A nanobody against Orphan protein

The target is Orphan protein, possibly a single domain of it: MNTHESAELMLETGLFYTATTLARTFRESPEKGQRVIKNILANARYTVLVDHSPVKKYKVTAIDGRTMTIDQLQRKAILIKRPCFIGAQQV

The starting nanobody, numbered sequentially along its chain, is: QVQLQESGGGLVQAGGSLRLSCAASGSLSGILLSTWYRQAPGKQREWVATMDRNGATNYASSVEGRFTLSRDNAKNTVYLQMNSLKPEDTAVYYCNLETLDDDYWGQGTQVTVSS

Predicted structure:
């Protein structure tokens, strides 16, 4: 698990994660999960919502202003009849 | 080794005010989140307030409008101003600083509000 990969998954699921639950999702150690969360909190590209009840949990709500992953945008564009621009620009 | 020390606790009558301080005894890396929790005897630890690295604050509904979180970045010190205190605010208050390197907890400071 790297920082960006983890943040994209968190954005896609829209769920709150602890260090442990995030690490478990990638089958990594809780220490790695904590490091990734700190890196996400430290980088302004990530918008994070923190829930404190009963324990501290983190949700990524945007990445560089996007509230949807690239994959979600591609799927939405495919469901729209003839997505002529977004699909053609995907490289 | 960095240690956090809370201070400013004590005994106060209902309606009174206290200001809690959370100061590091050493050099800290960048603070990402500053959080106050409290725990009354026999109860679970309760979240009180959080400030992110940009200075944005959030409060538990039980304290919103009465408590104010602030920070002095030059001193690496976080403050909790507690106004209009109630007996139900009686608890040990804990400071938590989540930093780039590690997470730090204070030992706690007792706040007792008498009627």
């Amino acid at each position: 698990m790297n920082t960006h990969e983890s943040a994209e998954l968190m954005l896609e699921t829209g769920l709150f994660y602890t260090a442990t639950t995030l690490a478990r999702t990638f089958r990594e150690s809780p220490e790695k999960g904590q490091r990734v969360i700190k890196n996400i909190l430290a980088n302004a590209r990530y918008t994070v919502l923190v829930d404190h009840s009963p324990v501290k949990k983190y949700k990524v709500t945007a990445i560089d202003g996007r509230t949807m992953t690239i994959d979600q945008l591609q799927r939405k564009a495919i469901l729209i009849k003839r997505p002529c621009f977004i699909g053609a620009q995907q490289v | 080794q960095v240690q956090l020390q809370e201070s400013g606790g004590g005994l106060v009558q209902a309606g009174g005010s206290l200001r809690l301080s959370c100061a590091a005894s050493g050099s800290l890396s960048g603070i990402l989140l500053s959080t106050w929790y409290r725990q009354a005897p026999g109860k679970q630890r309760e979240w009180v307030a959080t400030m992110d690295r940009n200075g944005a604050t959030n409060y538990a509904s039980s304290v919103e409008g009465r408590f104010t979180l602030s920070r002095d970045n030059a001193k690496n010190t976080v403050y909790l101003q507690m106004n209009s205190l109630k007996p139900e605010d009686t608890a040990v208050y804990y400071c938590n600083l989540e930093t780039l390197d590690d997470d730090y907890w204070g030992q706690g400071t007792q706040v007792t509000v008498s009627s």

All complexes described here are computed, so structures and binding outcomes alike are predictions rather than measurements.

The first step introduces T99D and D102R into the binder's CDR3, and predicted binding is essentially unchanged. Residue 99 hydrogen-bonds to target K38 through its backbone, which aspartate can do as well as threonine, while residue 102 only grazes that lysine in either form. The starting design remains the baseline, the design on which each step is made until one improves on it.

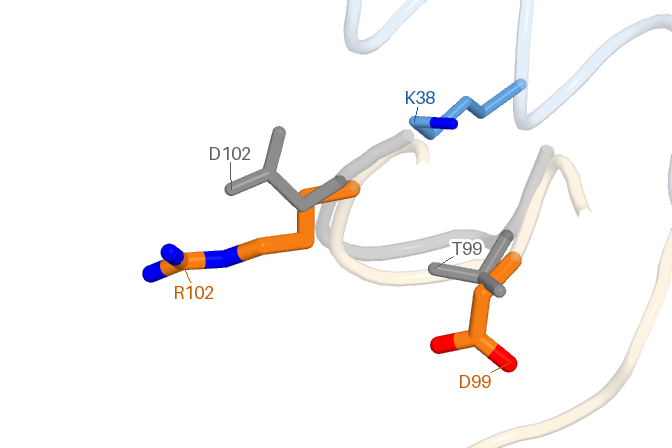
T99D and D102R near target K38, with the old binder laid onto the new pose, old side chains in gray, new ones in orange and target residues in blue. Throughout, dashed lines are the polar contacts of just the one model drawn; the discussion ignores those that don't recur across predictions.

D102E is computed to be neutral. Glutamate keeps the charge and adds reach, yet it stays at the fringe of target K38, as aspartate does.

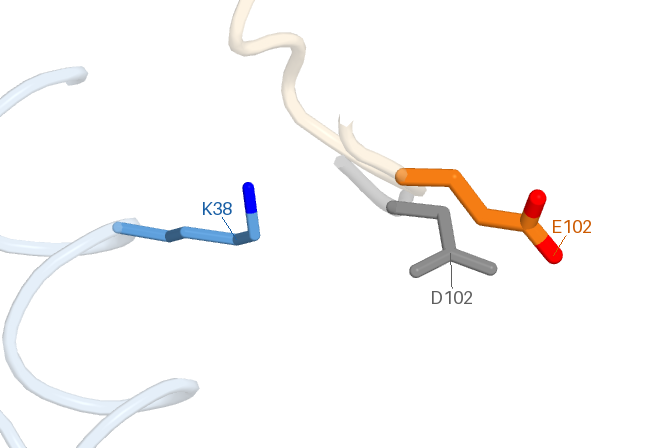
D102E beside target K38.

Pairing L33G in CDR1 with L100F in CDR3 is predicted to weaken binding. In the baseline, L33 rests against target L41 and V50, while L100 skims target R35, K38 and A42. The variant cannot be placed reliably. Losing the hydrophobic side chain at 33 is a plausible cause, but the bulkier phenylalanine may contribute.

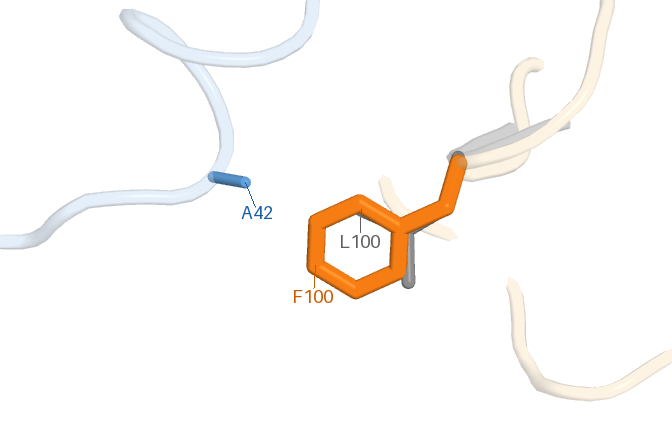
L100F near target A42, with the variant laid onto the earlier pose.

D52V in CDR2 and D101G in CDR3 are together predicted to strengthen binding. D52 has no stable partner, whereas valine packs against target V50, a nonpolar surface better suited to it than to a carboxylate. G101 turns a marginal contact with target K38 into a backbone hydrogen bond, and binder N58 gains a bond to the backbone of target V50. The binder gives up L33's packing on target V50, N96's bond to target K56 and E98's salt bridge to target K38. Neither mutation can be credited alone, and both enter the baseline.

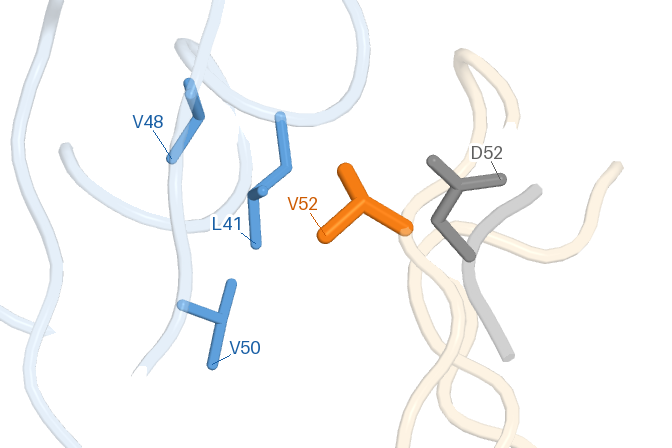
D52V with target L41, V48 and V50.

The combination of T99I and L100V is computed to be strongly unfavorable. The baseline holds target K38 with the backbone of T99 and the side chain of L100, which now packs against it. Shortening residue 100 or reshaping the loop could disturb this grip, but no dependable model of the variant shows what happens.

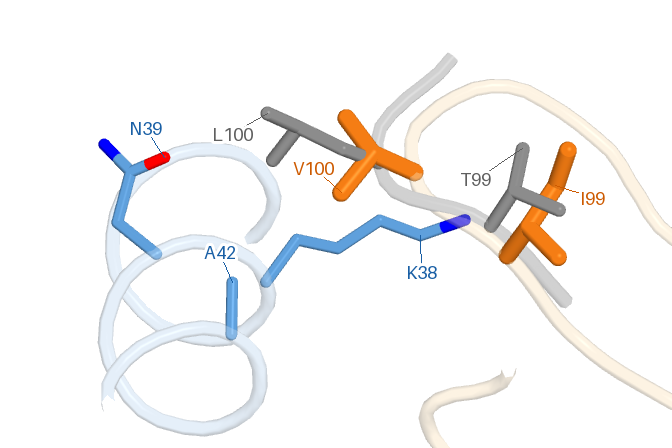
T99I and L100V with target K38, N39 and A42.

With N58Y and D103W, predicted binding weakens sharply. N58 hydrogen-bonds to target D51 and the backbone of target V50, and D103 forms a salt bridge with target K38. Tryptophan cannot supply that charge, and tyrosine may be too large for the asparagine's place. The variant's pose is uncertain, and either mutation could be responsible.

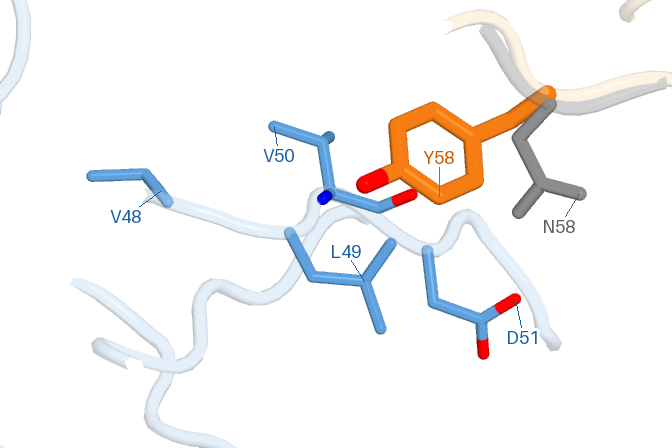
N58Y near target V48, L49, V50 and D51, with the variant laid onto the earlier pose.

The next step, L32N with L100T, is predicted to weaken binding greatly. L32 lies against target K38, L41 and A42, and L100 also leans on K38. No convincing placement emerges for the variant. Smaller polar residues probably cover this largely nonpolar helical surface poorly, though the two effects cannot be separated.

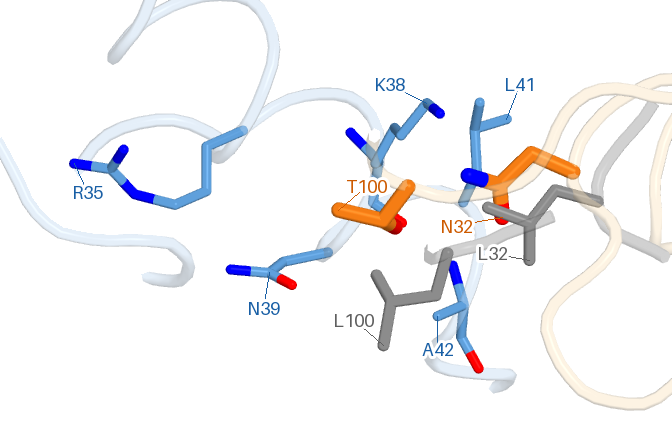
L32N and L100T near target K38, L41 and A42, with the variant laid onto the earlier pose.

L33R alone is computed to be highly unfavorable. Leucine meets target L41, whereas the arginine variant has no well-defined binding mode. A long, charged side chain is presumably hard to accommodate there. The earlier loss with L33G in a pair also fits a need for nonpolar packing.

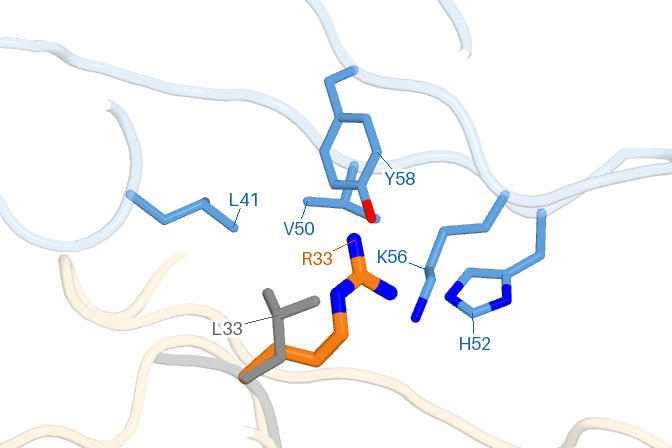
L33R near target L41, V50, H52, K56 and Y58, with the variant laid onto the earlier pose.

N58T leaves predicted binding about where it is. Threonine keeps the hydrogen bond to the backbone of target V50 and drops the one to target D51, suggesting that the latter is dispensable. The baseline retains asparagine.

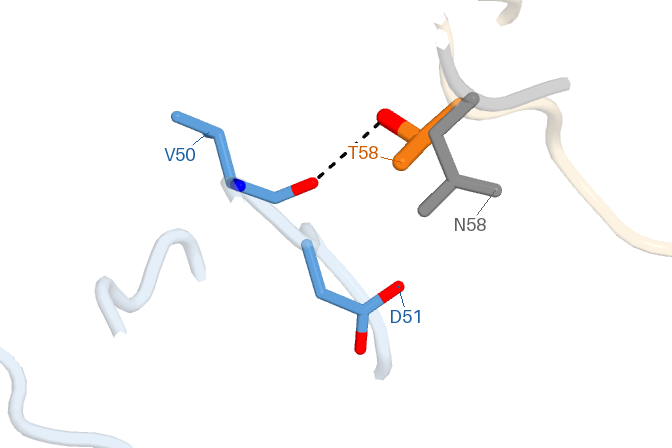
N58T with target V50 and D51.

In CDR2, N54Y is computed to be favorable. Asparagine merely brushes target T47 and V48. Tyrosine spreads over target A42, N43 and A44, where a helix gives way to a loop, and its backbone pairs with that of the target strand at V48. Binder Y37 also gains packing on target H52, while R53 loses its bond to the backbone of target A42. The broad ring appears to cover surface that asparagine cannot reach, and Y54 joins the baseline.

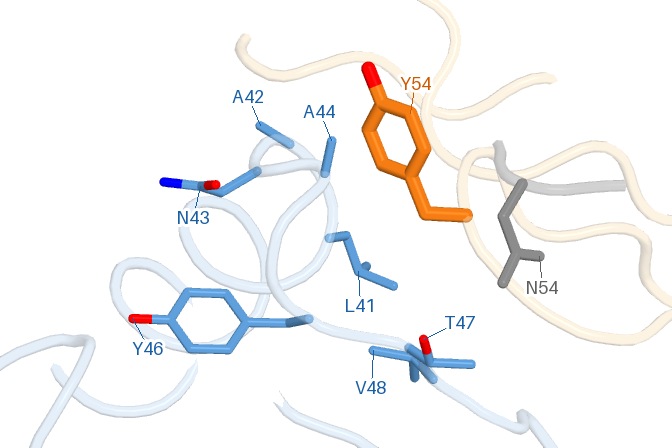
N54Y with target A42, N43, A44 and V48.

T50R is predicted to weaken binding. Both side chains pack against target V50, but with arginine present, binder N58 loses its packing on target L49 and its bond to the V50 backbone. The longer residue may push this part of CDR2 off the target strand.

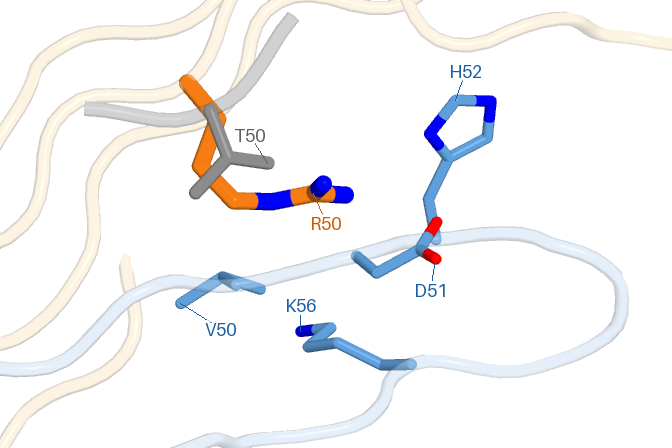
T50R with target V50, D51, H52 and K56.

The CDR2 mutation A56H is predicted to strengthen binding. Alanine scarcely reaches target V48 and L49. Histidine lies across target T47, L49 and T61, hydrogen-bonds to T61 and adds a backbone-to-backbone bond with V48. A flat ring with polar nitrogens suits this mixture of leucine and threonines, apparently outweighing the loss of hydrogen bonds from Y37 to target H52 and from G101 to target K38. H56 is carried forward.

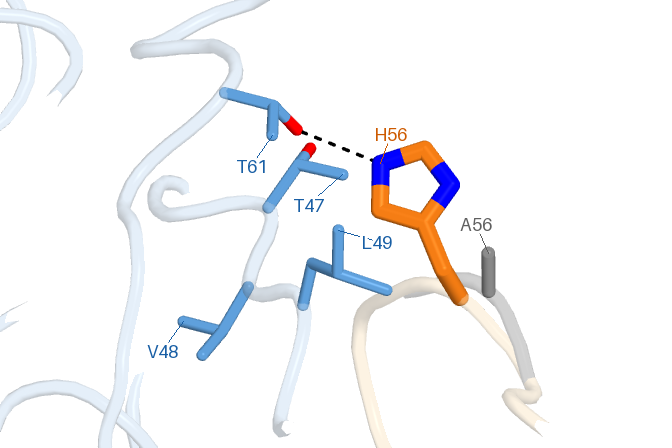
A56H with target T47, V48, L49 and T61.

Y54I together with L100D is computed to be strongly unfavorable. Isoleucine keeps the backbone bond to target V48 and the contact with target A44, but no longer covers A42 and N43. D100 trades packing on target K38 for a salt bridge with target R35. The new charge pair evidently does not offset the losses, whichever site matters more.

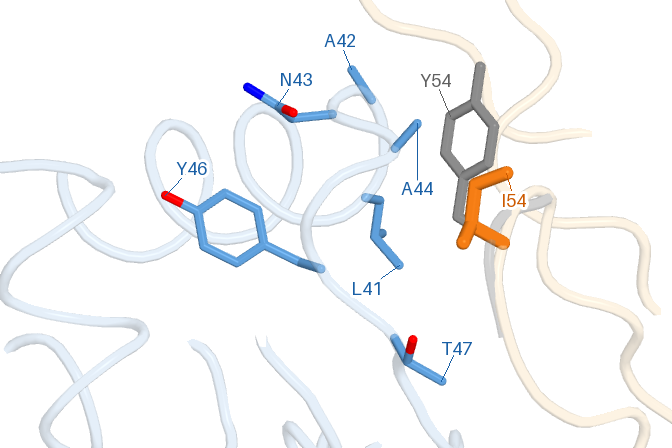
Y54I with target A42, N43 and A44.

For G55L, the prediction is much weaker binding. Glycine lightly touches target T47 and V48, while leucine finds no lasting contact, and neighboring Y54 loses its packing on target A42, N43 and A44. Bonds from Y37 to target H52 and from R53 to the target A42 backbone return without rescuing the design. Glycine probably permits a backbone turn that positions the tyrosine.

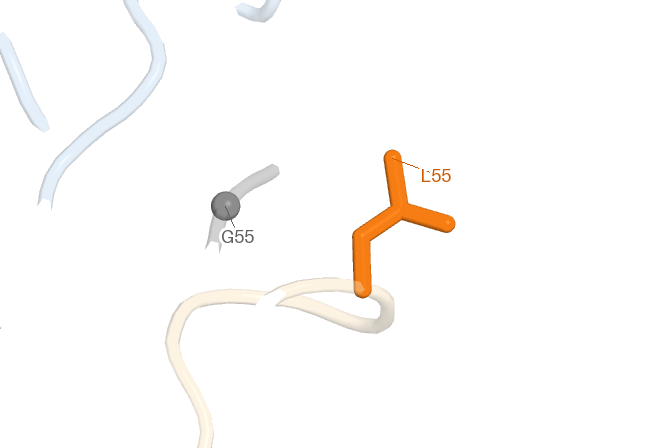
G55L, with the old binder laid onto the new pose and no target residue close enough to draw.

V52L is computed to be unfavorable. Leucine reaches target V48 as well as V50, and G101 regains its bond to target K38. However, binder T50 leaves target V50, and both Y54 and H56 lose their backbone pairing with target V48. The extra bulk seems to hold the two backbones apart.

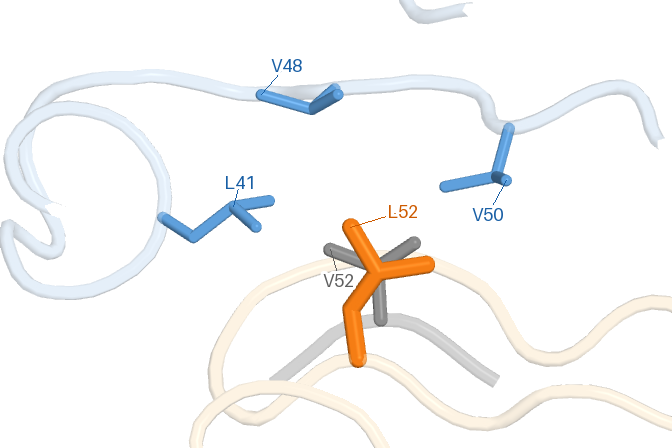
V52L with target L41, V48 and V50.

Combining Y54L with G101P is predicted to weaken binding substantially. Of the tyrosine's partners, leucine keeps only target A44, and H56 loses its packing on target L49 and its bonds to target V48 and T61. Proline, like glycine, hardly meets target K38. Bonds gained from R53 to target A42 and from the L100 backbone to target K38 do not compensate. The losses cluster in CDR2, which points toward Y54L without excluding an effect of proline.

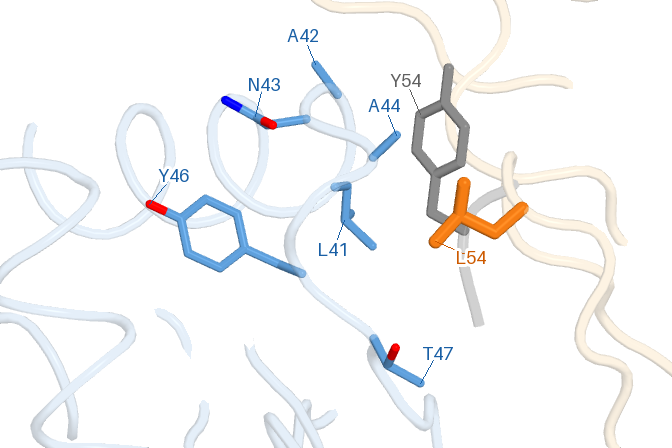
Y54L with target A42, N43 and A44.

T99D on its own makes no appreciable difference to predicted binding. Its backbone bond to target K38 persists, and the salt bridge to that lysine passes from binder D103 to E98, apparently an even exchange. The baseline keeps T99.

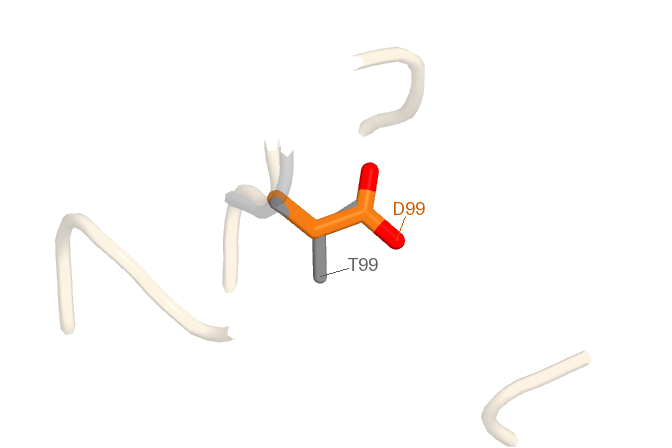
T99D, with no target residue close enough to draw.

H56A with L100M is computed to be unfavorable. Methionine packs against target K38 as leucine does, but alanine gives up the histidine's packing and hydrogen bonds, leaving a faint contact with target V48. Y37 and G101 recover their bonds to target H52 and K38, respectively. This mirrors the isolated A56H step, so removing histidine is the likely cause.

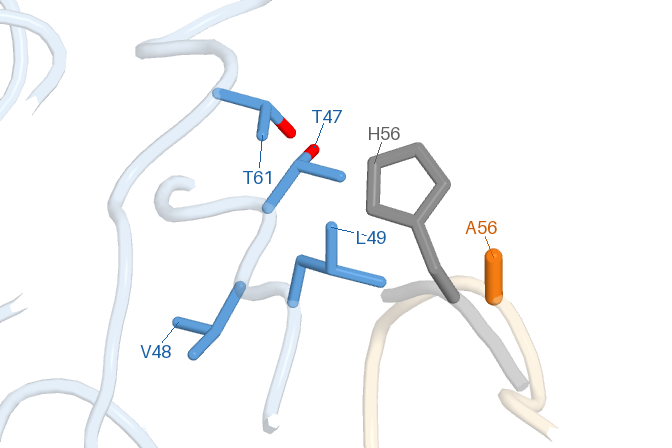
H56A with target T47, V48, L49 and T61.

The best design carries D52V, N54Y, A56H and D101G. It is predicted to bind far more strongly than the starting nanobody, with moderate confidence in the modeled interface.

Its sequence is: QVQLQESGGGLVQAGGSLRLSCAASGSLSGILLSTWYRQAPGKQREWVATMVRYGHTNYASSVEGRFTLSRDNAKNTVYLQMNSLKPEDTAVYYCNLETLGDDYWGQGTQVTVSS

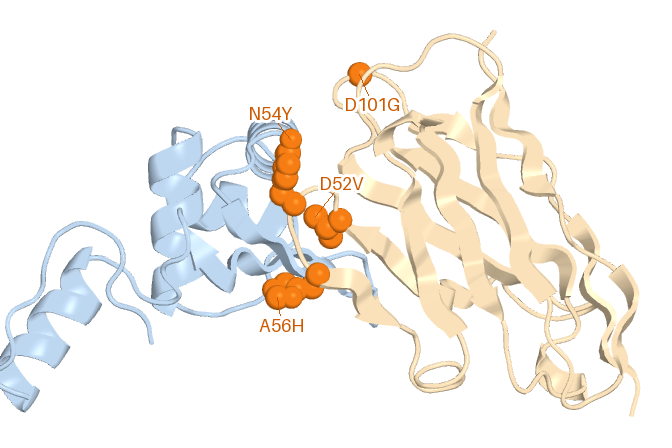
The final complex, with the target in pale blue, the binder in pale orange and side chains that differ from the start as orange spheres.

Against this target, the predictions favor a CDR2 that lies closely along the strand containing target V48 and V50. On the binder, that means tyrosine at 54 to cover target A42 through A44, glycine at 55, and histidine at 56 to meet target T47, L49 and T61. Compact side chains suit the flanking positions: threonine at 50, valine at 52, and asparagine or threonine at 58. The predictions also favor keeping leucines at 32, 33 and 100 against the target helix, though the evidence for 32 and 100 comes only from paired mutations. In the model, acidic binder residues at 98 and 103 pair with target K56 and K38, and framework Y37 and W47 pack against target H52, but none of these is tested alone. Binder positions 99 and 102 tolerate the charged replacements tried. The changes to avoid are polar or charged substitutes for the helix-facing leucines, aliphatic substitutes for the CDR2 rings, and added bulk at 50, 52 or 55, where a larger side chain is predicted to cost its neighbors their contacts.